The target was a DUF4878 domain-containing protein from Sphingomonas: MGAIAKGTRTMHIRPLVAAAALLALTACGQGPGDAVRAATEAAGRGQAAEALERIDPEIKATAGIFITPMLQDKARKAKAKGGVTSVTVEKIDQTDADHAVVTTVTRFGDGSTQTDTDKVRRVDGKWYITM

The starting binder was a nanobody, numbered sequentially along its chain: QVQLQESGGGLVQAGGSLRLSCAASGQTSSIFPMGWFRQAPGKEREFVALIRWSDGITYYADSVQGRFTISRDNAETTVYLQMNSLKPEDTAVYYCAALGQNSWSLSVDNLYWGQGTQVTVSS

Folding the sequences together gives this model.
């Protein structure tokens, strides 16, 4: 990417990969807030497997079978409210290099909102939703 | 917040039955899955059964399908595991587990475990 950008916008030399890489970088959760937003958006779309990828690997290994039905229930509730229209990171309270608490506001198609907090932990440079 | 207390474990001969109970107390959520895991000596904790609170749908590990039945008592916030046709390989500590889902949070900060109850199936 940097090698081909000489003071002009990088054209889509690999438009699918470059655009996917930009989306993947934003979707991969560069920080603790992005991890929570991406997981919440995926859960709202009914993409339980995608949301589960943002769950702490130790929690997933121990209790992932419990989490999948929970995510499916959240998707049904979101659909009943007209779907998730946005997820906004309102606050990040990072308690140390590898732990934070993220506050988000989820907006639904029926105009309602939900404010939630999630604990996140960094594992091998990547942020995960944890306990 | 939430405490889980198992009961009903013990020693039973192969082919026999046991019924485990798990009572939840404290700050319970309106809807959360509850279920059972087990851990045999030297093995990883493995899933046994769960019941989804919203609609009562049950899930079972393949190894117990048709022999074990999970059920609940909504009035008491209690989950039961009826274990029939027990085999020596069912010997394990059985743990009750519950997951809160009273918010849109994806954090599993309400993952609760009981202390476990021993089930021993003799041949």
């Amino acid at each position: 990417m940097g090698a081909i950008a000489k003071g002009t916008r990088t054209m889509h030399i690999r438009p699918l990969v470059a655009a996917a890489a930009l989306l993947a970088l934003t979707a991969c959760g560069q920080g603790p807030g992005d991890a929570v937003r991406a997981a919440t958006e995926a859960a709202g779309r009914g993409q339980a497997a995608e949301a589960l990828e943002r769950i702490d690997p130790e929690i997933k290994a121990t209790a992932g079978i419990f989490i999948t039905p929970m995510l499916q229930d959240k998707a049904r509730k979101a659909k009943a409210k007209g779907g998730v229209t946005s997820v906004t990171v309102e606050k990040i309270d990072q308690t140390d290099a590898d732990h934070a608490v993220v506050t988000t506001v989820t907006r639904f198609g029926d105009g309602s909102t939900q404010t939630d907090t999630d604990k996140v932990r960094r594992v091998d440079g990547k942020w995960y939703i944890t306990m | 917040q939430v405490q889980l207390q198992e009961s009903g474990g013990g020693l039973v001969q192969a082919g026999g039955s046991l019924r485990l109970s798990c009572a939840a107390s404290g700050q319970t959520s309106s809807i959360f899955p509850m279920g059972w895991f087990r851990q045999a000596p030297g093995k990883e904790r493995e899933f046994v059964a769960l019941i989804r609170w919203s609609d009562g749908i049950t899930y079972y590990a393949d190894s117990v399908q048709g022999r074990f039945t999970i059920s609940r008592d909504n009035a008491e916030t209690t989950v039961y595991l009826q274990m029939n046709s027990l085999k020596p390989e069912d010997t394990a500590v059985y743990y009750c587990a519950a997951l809160g889902q009273n918010s849109w949070s994806l954090s599993v900060d309400n993952l609760y475990w009981g202390q476990g109850t021993q089930v021993t199936v003799s041949s």

The site had two parts. Target residues I65, F66, P69 and M70 formed a hydrophobic helical surface that met the binder's framework and CDR loops. Beside it, the binder's CDR3 ran along a target strand at D116 to D118 and reached toward target K74, F108 and I129. All structures were modeled, so every binding effect is a prediction, not a measurement.

## Step 1: S107T

For S107T, the predicted outcome was essentially no change in affinity. In CDR3, threonine kept serine's backbone hydrogen bond to target D118 and traded a bond to the target T130 backbone for another to D118, apparently an even exchange. The starting sequence remained the working design.

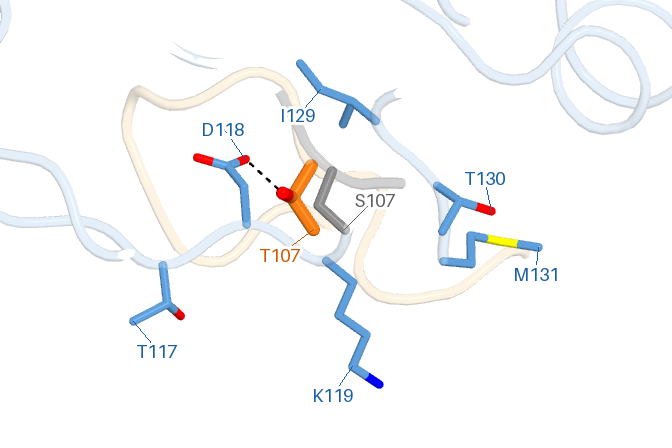
S107T near target D118 and T130, with the old side chain gray, the new one orange and target residues blue. Throughout, dashed lines are the polar contacts of just the one model drawn; only those that persist from model to model count as bonds in the text.

## Step 2: P33A and Q101E

P33A with Q101E was predicted to stabilize the complex. In CDR3, glutamate gave up glutamine's contact with target M70 and formed a salt bridge with target K77, although it also approached the like-charged D73. In CDR1, alanine only grazed target F66, where proline had rested, while binder F32 gained contact with target P69 and M70. Either substitution could have supplied the benefit, and both entered the working design.

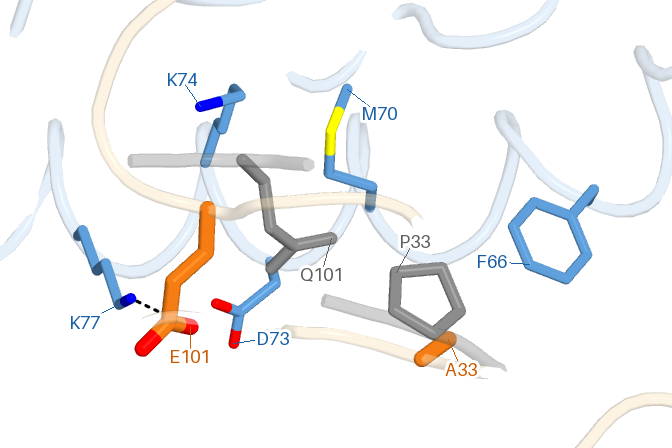
P33A and Q101E with target F66, M70, D73 and K77.

## Step 3: W104F

The W104F variant was predicted to be a roughly equivalent binder. The smaller CDR3 ring still met target T40, K74, A78 and F108, exchanging A43, G44 and Q114 for V84 and T106. This pocket seemed to accept either aromatic residue, and the substitution was not retained.

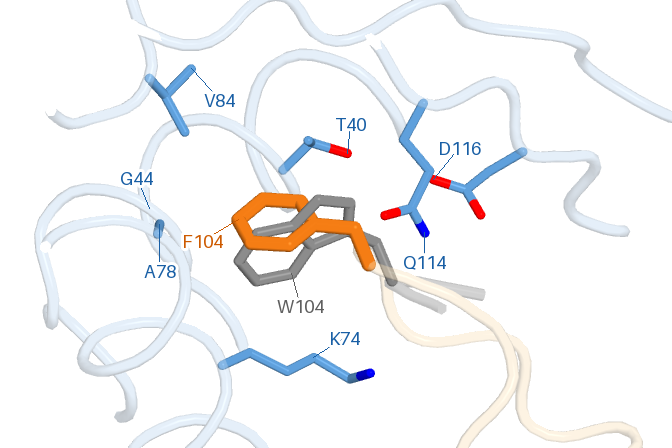
W104F among target T40, K74, A78 and V84.

## Step 4: L99I

With L99I, the binder's modeled hold on the target stayed about the same. Isoleucine kept this CDR3 position against target F66 and M70 but lost I67. Similar size and hydrophobicity probably sufficed, and the working design kept leucine.

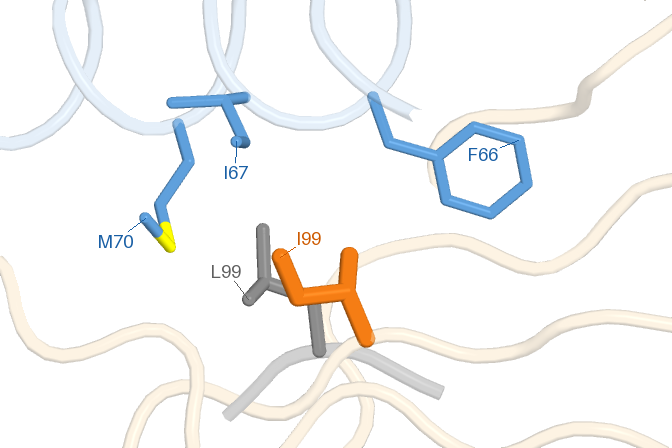
L99I beside target F66, I67 and M70.

## Step 5: L99F and S105T

L99F and S105T were examined together, and predicted binding was diminished. Binder L99 had lain against target F66, I67 and M70, while S105 had hydrogen-bonded to target D118 and the T117 backbone. Added bulk could have disturbed either CDR3 position, but the variant could not be placed reliably enough to tell. Both were discarded.

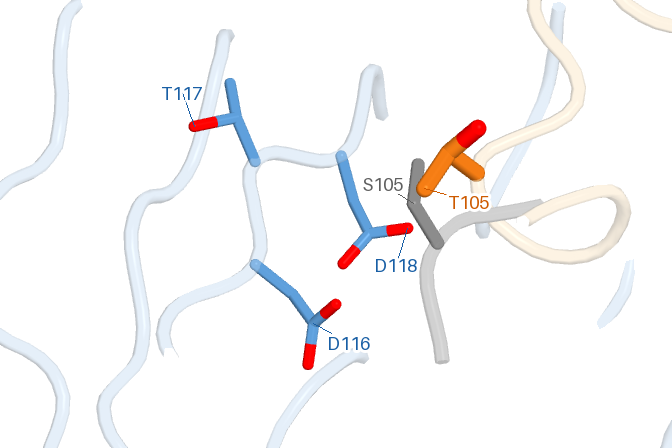
S105T beside target D116, T117 and D118.

## Step 6: G35L and E101D

In the presence of G35L and E101D, modeled binding appeared weaker. Binder G35, in CDR1, had just brushed target F66, and E101 had paired with target K77. Leucine might have crowded the former contact, or the shorter aspartate strained the latter. The binding geometry was uncertain, and neither was kept.

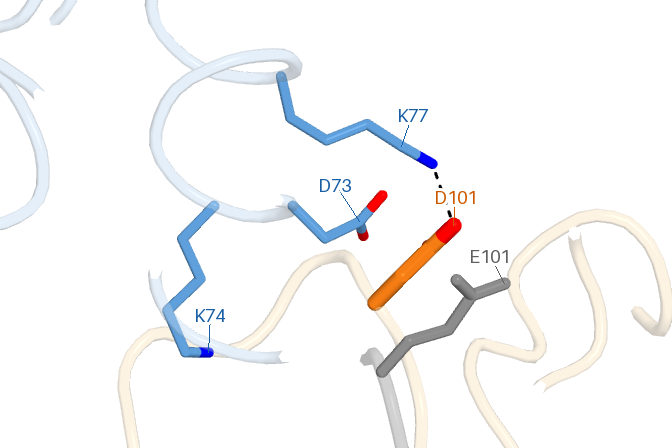
E101D near target D73, K74 and K77.

## Step 7: G35F

For G35F alone, the prediction was a large loss of affinity. No dependable arrangement of the complex emerged. Glycine's faint contact with target F66 may have reflected space needed for that ring, which a binder phenylalanine would invade. The substitution was rejected.

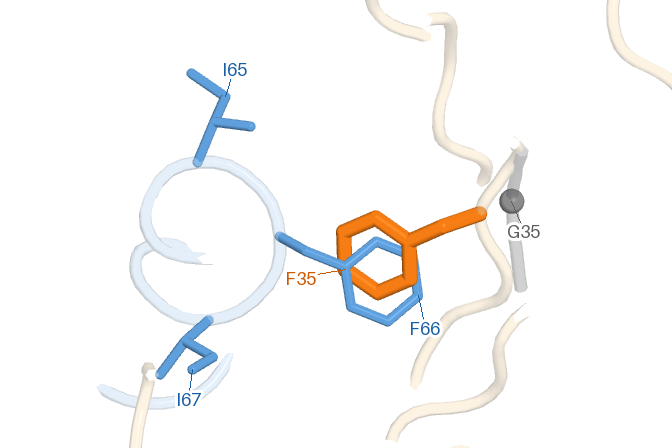
G35F laid onto the earlier design's pose, near target I65, F66 and I67.

## Step 8: G100R and L106T

G100R with L106T left the predicted stability of the complex about unchanged. Binder G100 had skimmed target M70, while L106 had touched target I129 and made a backbone hydrogen bond to D118. Neither new CDR3 residue engaged the target consistently, so the contacts did not explain the neutral result. The working design stood.

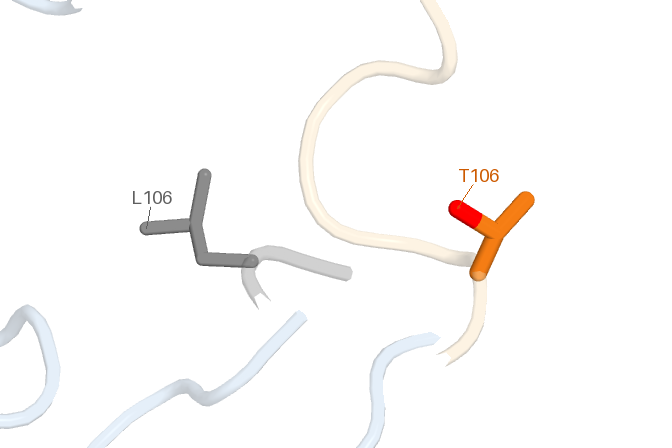
L106T, with the old binder laid onto the new pose and no target residue close enough to be drawn.

## Step 9: S105Y and S107Y

The variant carrying S105Y and S107Y was predicted to be an impaired binder. Both serines had lain along the target strand at D118, with binder S105 supplying hydrogen bonds. Tyrosine at one or both positions was perhaps too large for this close approach, though the complex was too uncertain to show it. Neither was adopted.

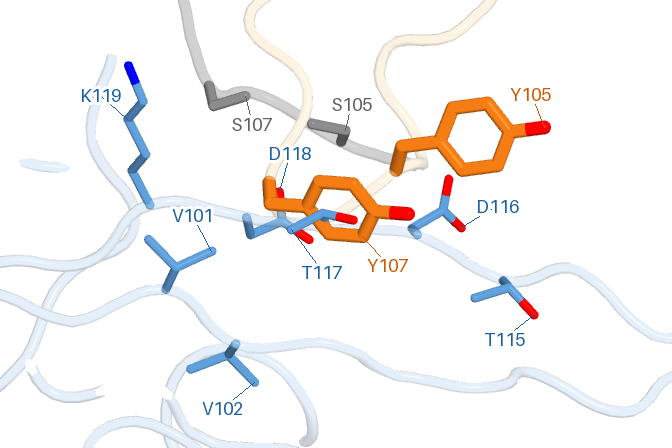
S105Y and S107Y laid onto the earlier design's pose, beside target D116, T117 and D118.

## Step 10: G35W

With G35W, the binder's hold was predicted to loosen greatly. Tryptophan replaced the glycine bordering target F66, and again no trustworthy placement was found. Every enlargement tried here had accompanied a predicted loss, consistent with a lack of room. Glycine stayed.

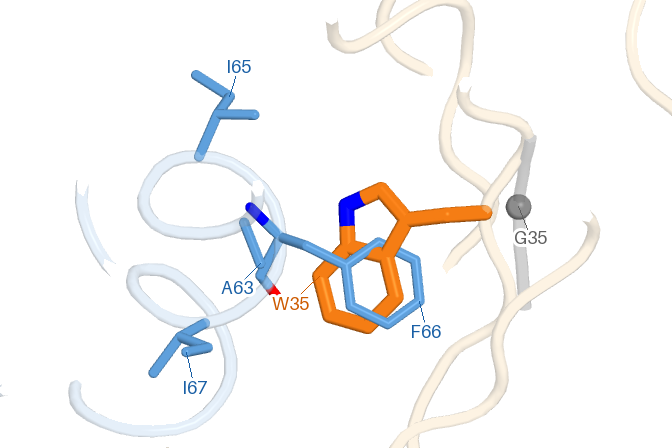
G35W laid onto the earlier design's pose, near target A63, I65, F66 and I67.

## Step 11: S107N and V108L

S107N and V108L were examined as a pair, and predicted binding was enhanced. In CDR3, valine had touched target M131, whereas the longer leucine also reached I55, I59, I129 and T130, plausibly filling a hydrophobic patch better. Binder N107 made a backbone hydrogen bond to target D118, against which serine had rested. The contributions could not be separated, and both joined the working design.

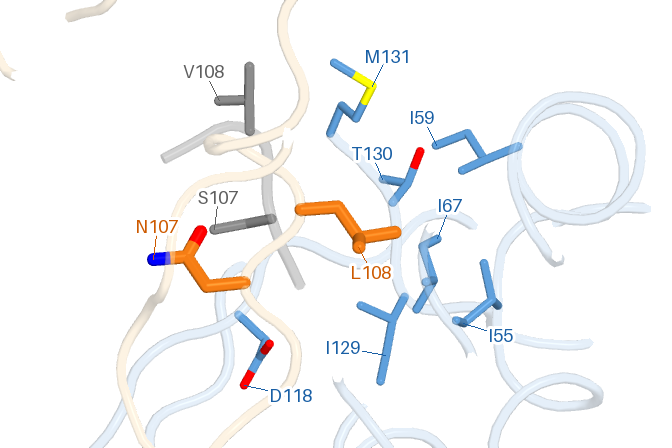
S107N and V108L with target I55, I59, D118, I129 and M131.

## Step 12: S103G and W104F

In the presence of S103G and W104F, modeled binding appeared greatly strengthened. Glycine gave up serine's backbone hydrogen bond to target K74 and most of its contact with D116. Phenylalanine preserved tryptophan's pocket contacts and backbone bonds while adding target T40 and G44, and binder E101 gained a salt bridge with target K74.

Glycine's flexibility may have let CDR3 seat the ring better. However, W104F alone had been neutral in an earlier background and S103G was never isolated, so the credit belonged to the pair. Both were carried forward.

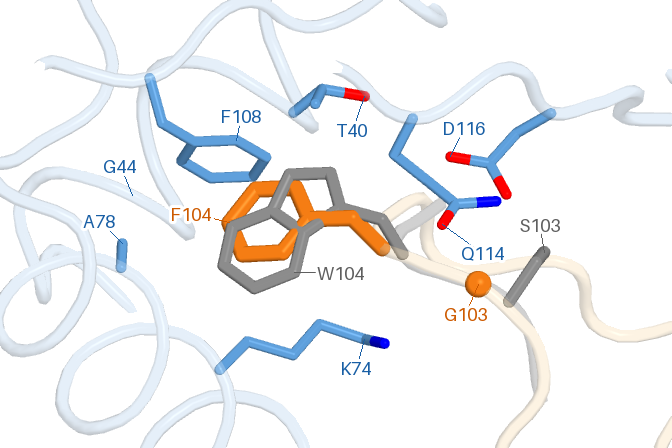
S103G and W104F with target T40, G44, K74, F108 and D116.

## Step 13: R52K

For R52K, the predicted outcome was a gain of affinity. In CDR2, arginine had by now only marginal contact with target P69, whereas lysine settled against it. The charge was unchanged, so the slimmer side chain's fit was the likelier explanation. Lysine entered the working design.

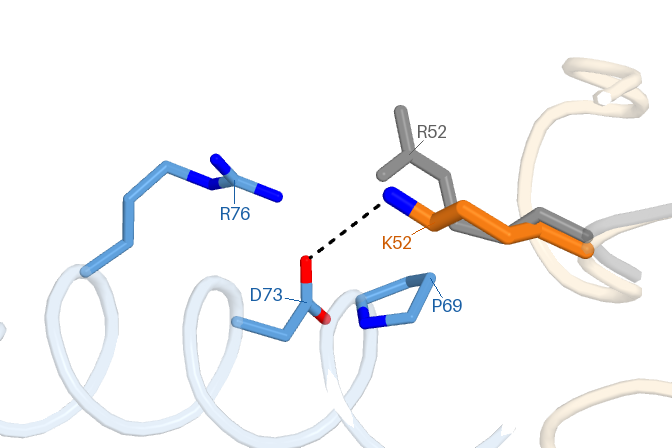
R52K near target P69, D73 and R76.

## Step 14: L50G and L106Y

L50G with L106Y was predicted to destabilize the complex. Glycine removed the CDR2 leucine's contacts with target F66 and P69. In CDR3, tyrosine kept target L71 and I129, lost I55, and added A39, T40, K74 and a backbone bond to D118. Binder E101 lost its salt bridge with target K74. Either the vacancy or the larger ring could have been responsible, and both were dropped.

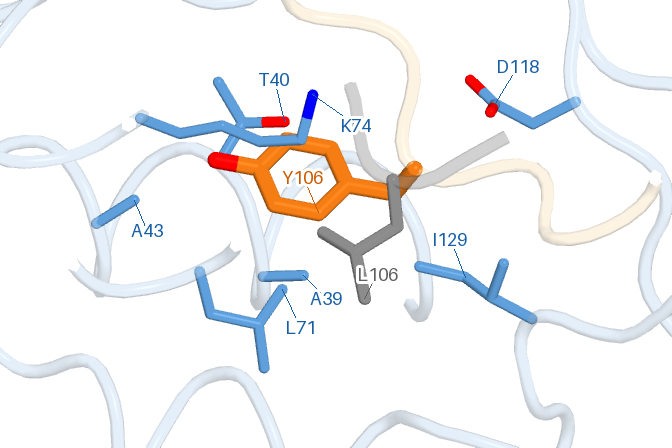
L106Y among target A39, T40, L71, K74 and I129.

## Step 15: L106F

The L106F variant was predicted to be a much poorer binder. Phenylalanine retained leucine's contacts with target I55, L71 and I129 and added A39, A51 and a backbone bond to D118. These gains did not explain the result. Strain from an aromatic ring was possible, although the tyrosine-containing pair had suffered less. Leucine remained.

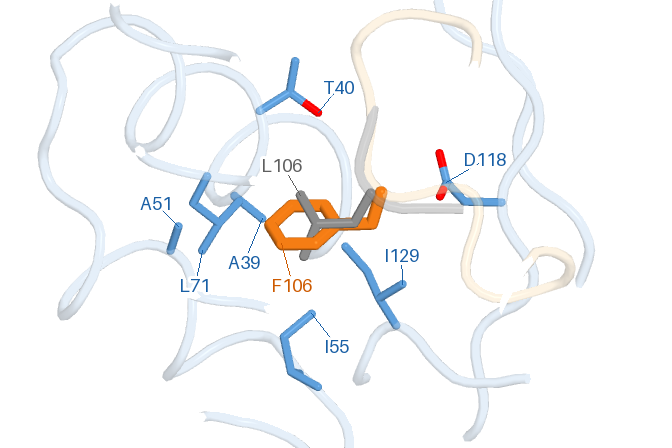
L106F among target A39, A51, I55, L71 and I129.

## Step 16: F32N

With F32N, the binder's hold was predicted to loosen sharply. The CDR1 phenylalanine had covered target P69, M70 and D73, while asparagine lost P69 and scarcely reached the others. A small polar group was probably a poor cover for this largely nonpolar surface, and it was not retained.

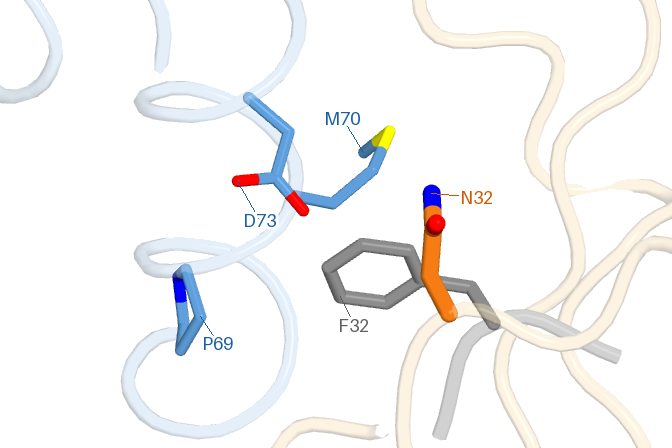
F32N beside target P69, M70 and D73.

## The resulting design

The best design came from step 13 and carried P33A, R52K, Q101E, S103G, W104F, S107N and V108L. It had a confidently modeled interface and was predicted to bind far better than the start.

Its sequence was: QVQLQESGGGLVQAGGSLRLSCAASGQTSSIFAMGWFRQAPGKEREFVALIKWSDGITYYADSVQGRFTISRDNAETTVYLQMNSLKPEDTAVYYCAALGENGFSLNLDNLYWGQGTQVTVSS

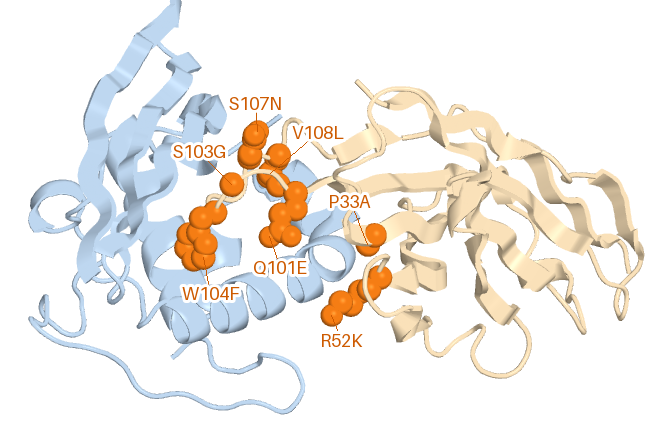
The whole final complex, with the target pale blue, the binder pale orange and side chains that differ from the start as orange spheres.

## What the predictions favored

Against the target helix from I65 to M70, the predictions favored a hydrophobic binder face: aromatic F32, supported by F37, F47, L50, Y59 and an aliphatic residue at 99. Glycine suited binder position 35 beside target F66, and lysine suited 52 beside target P69.

In CDR3, they favored an aromatic residue at 104 for the pocket by target A78 and F108, best as phenylalanine following G103. Leucines at 106 and 108 met target I55 and I129, S105 and N107 hydrogen-bonded along the target strand at D116 to D118, and E101 paired with target K74 and K77. Several of these residues were supported only as part of a pair.

The changes to avoid were bulk at binder position 35, an aromatic ring at 106, a small polar residue at 32, and tyrosines at both 105 and 107.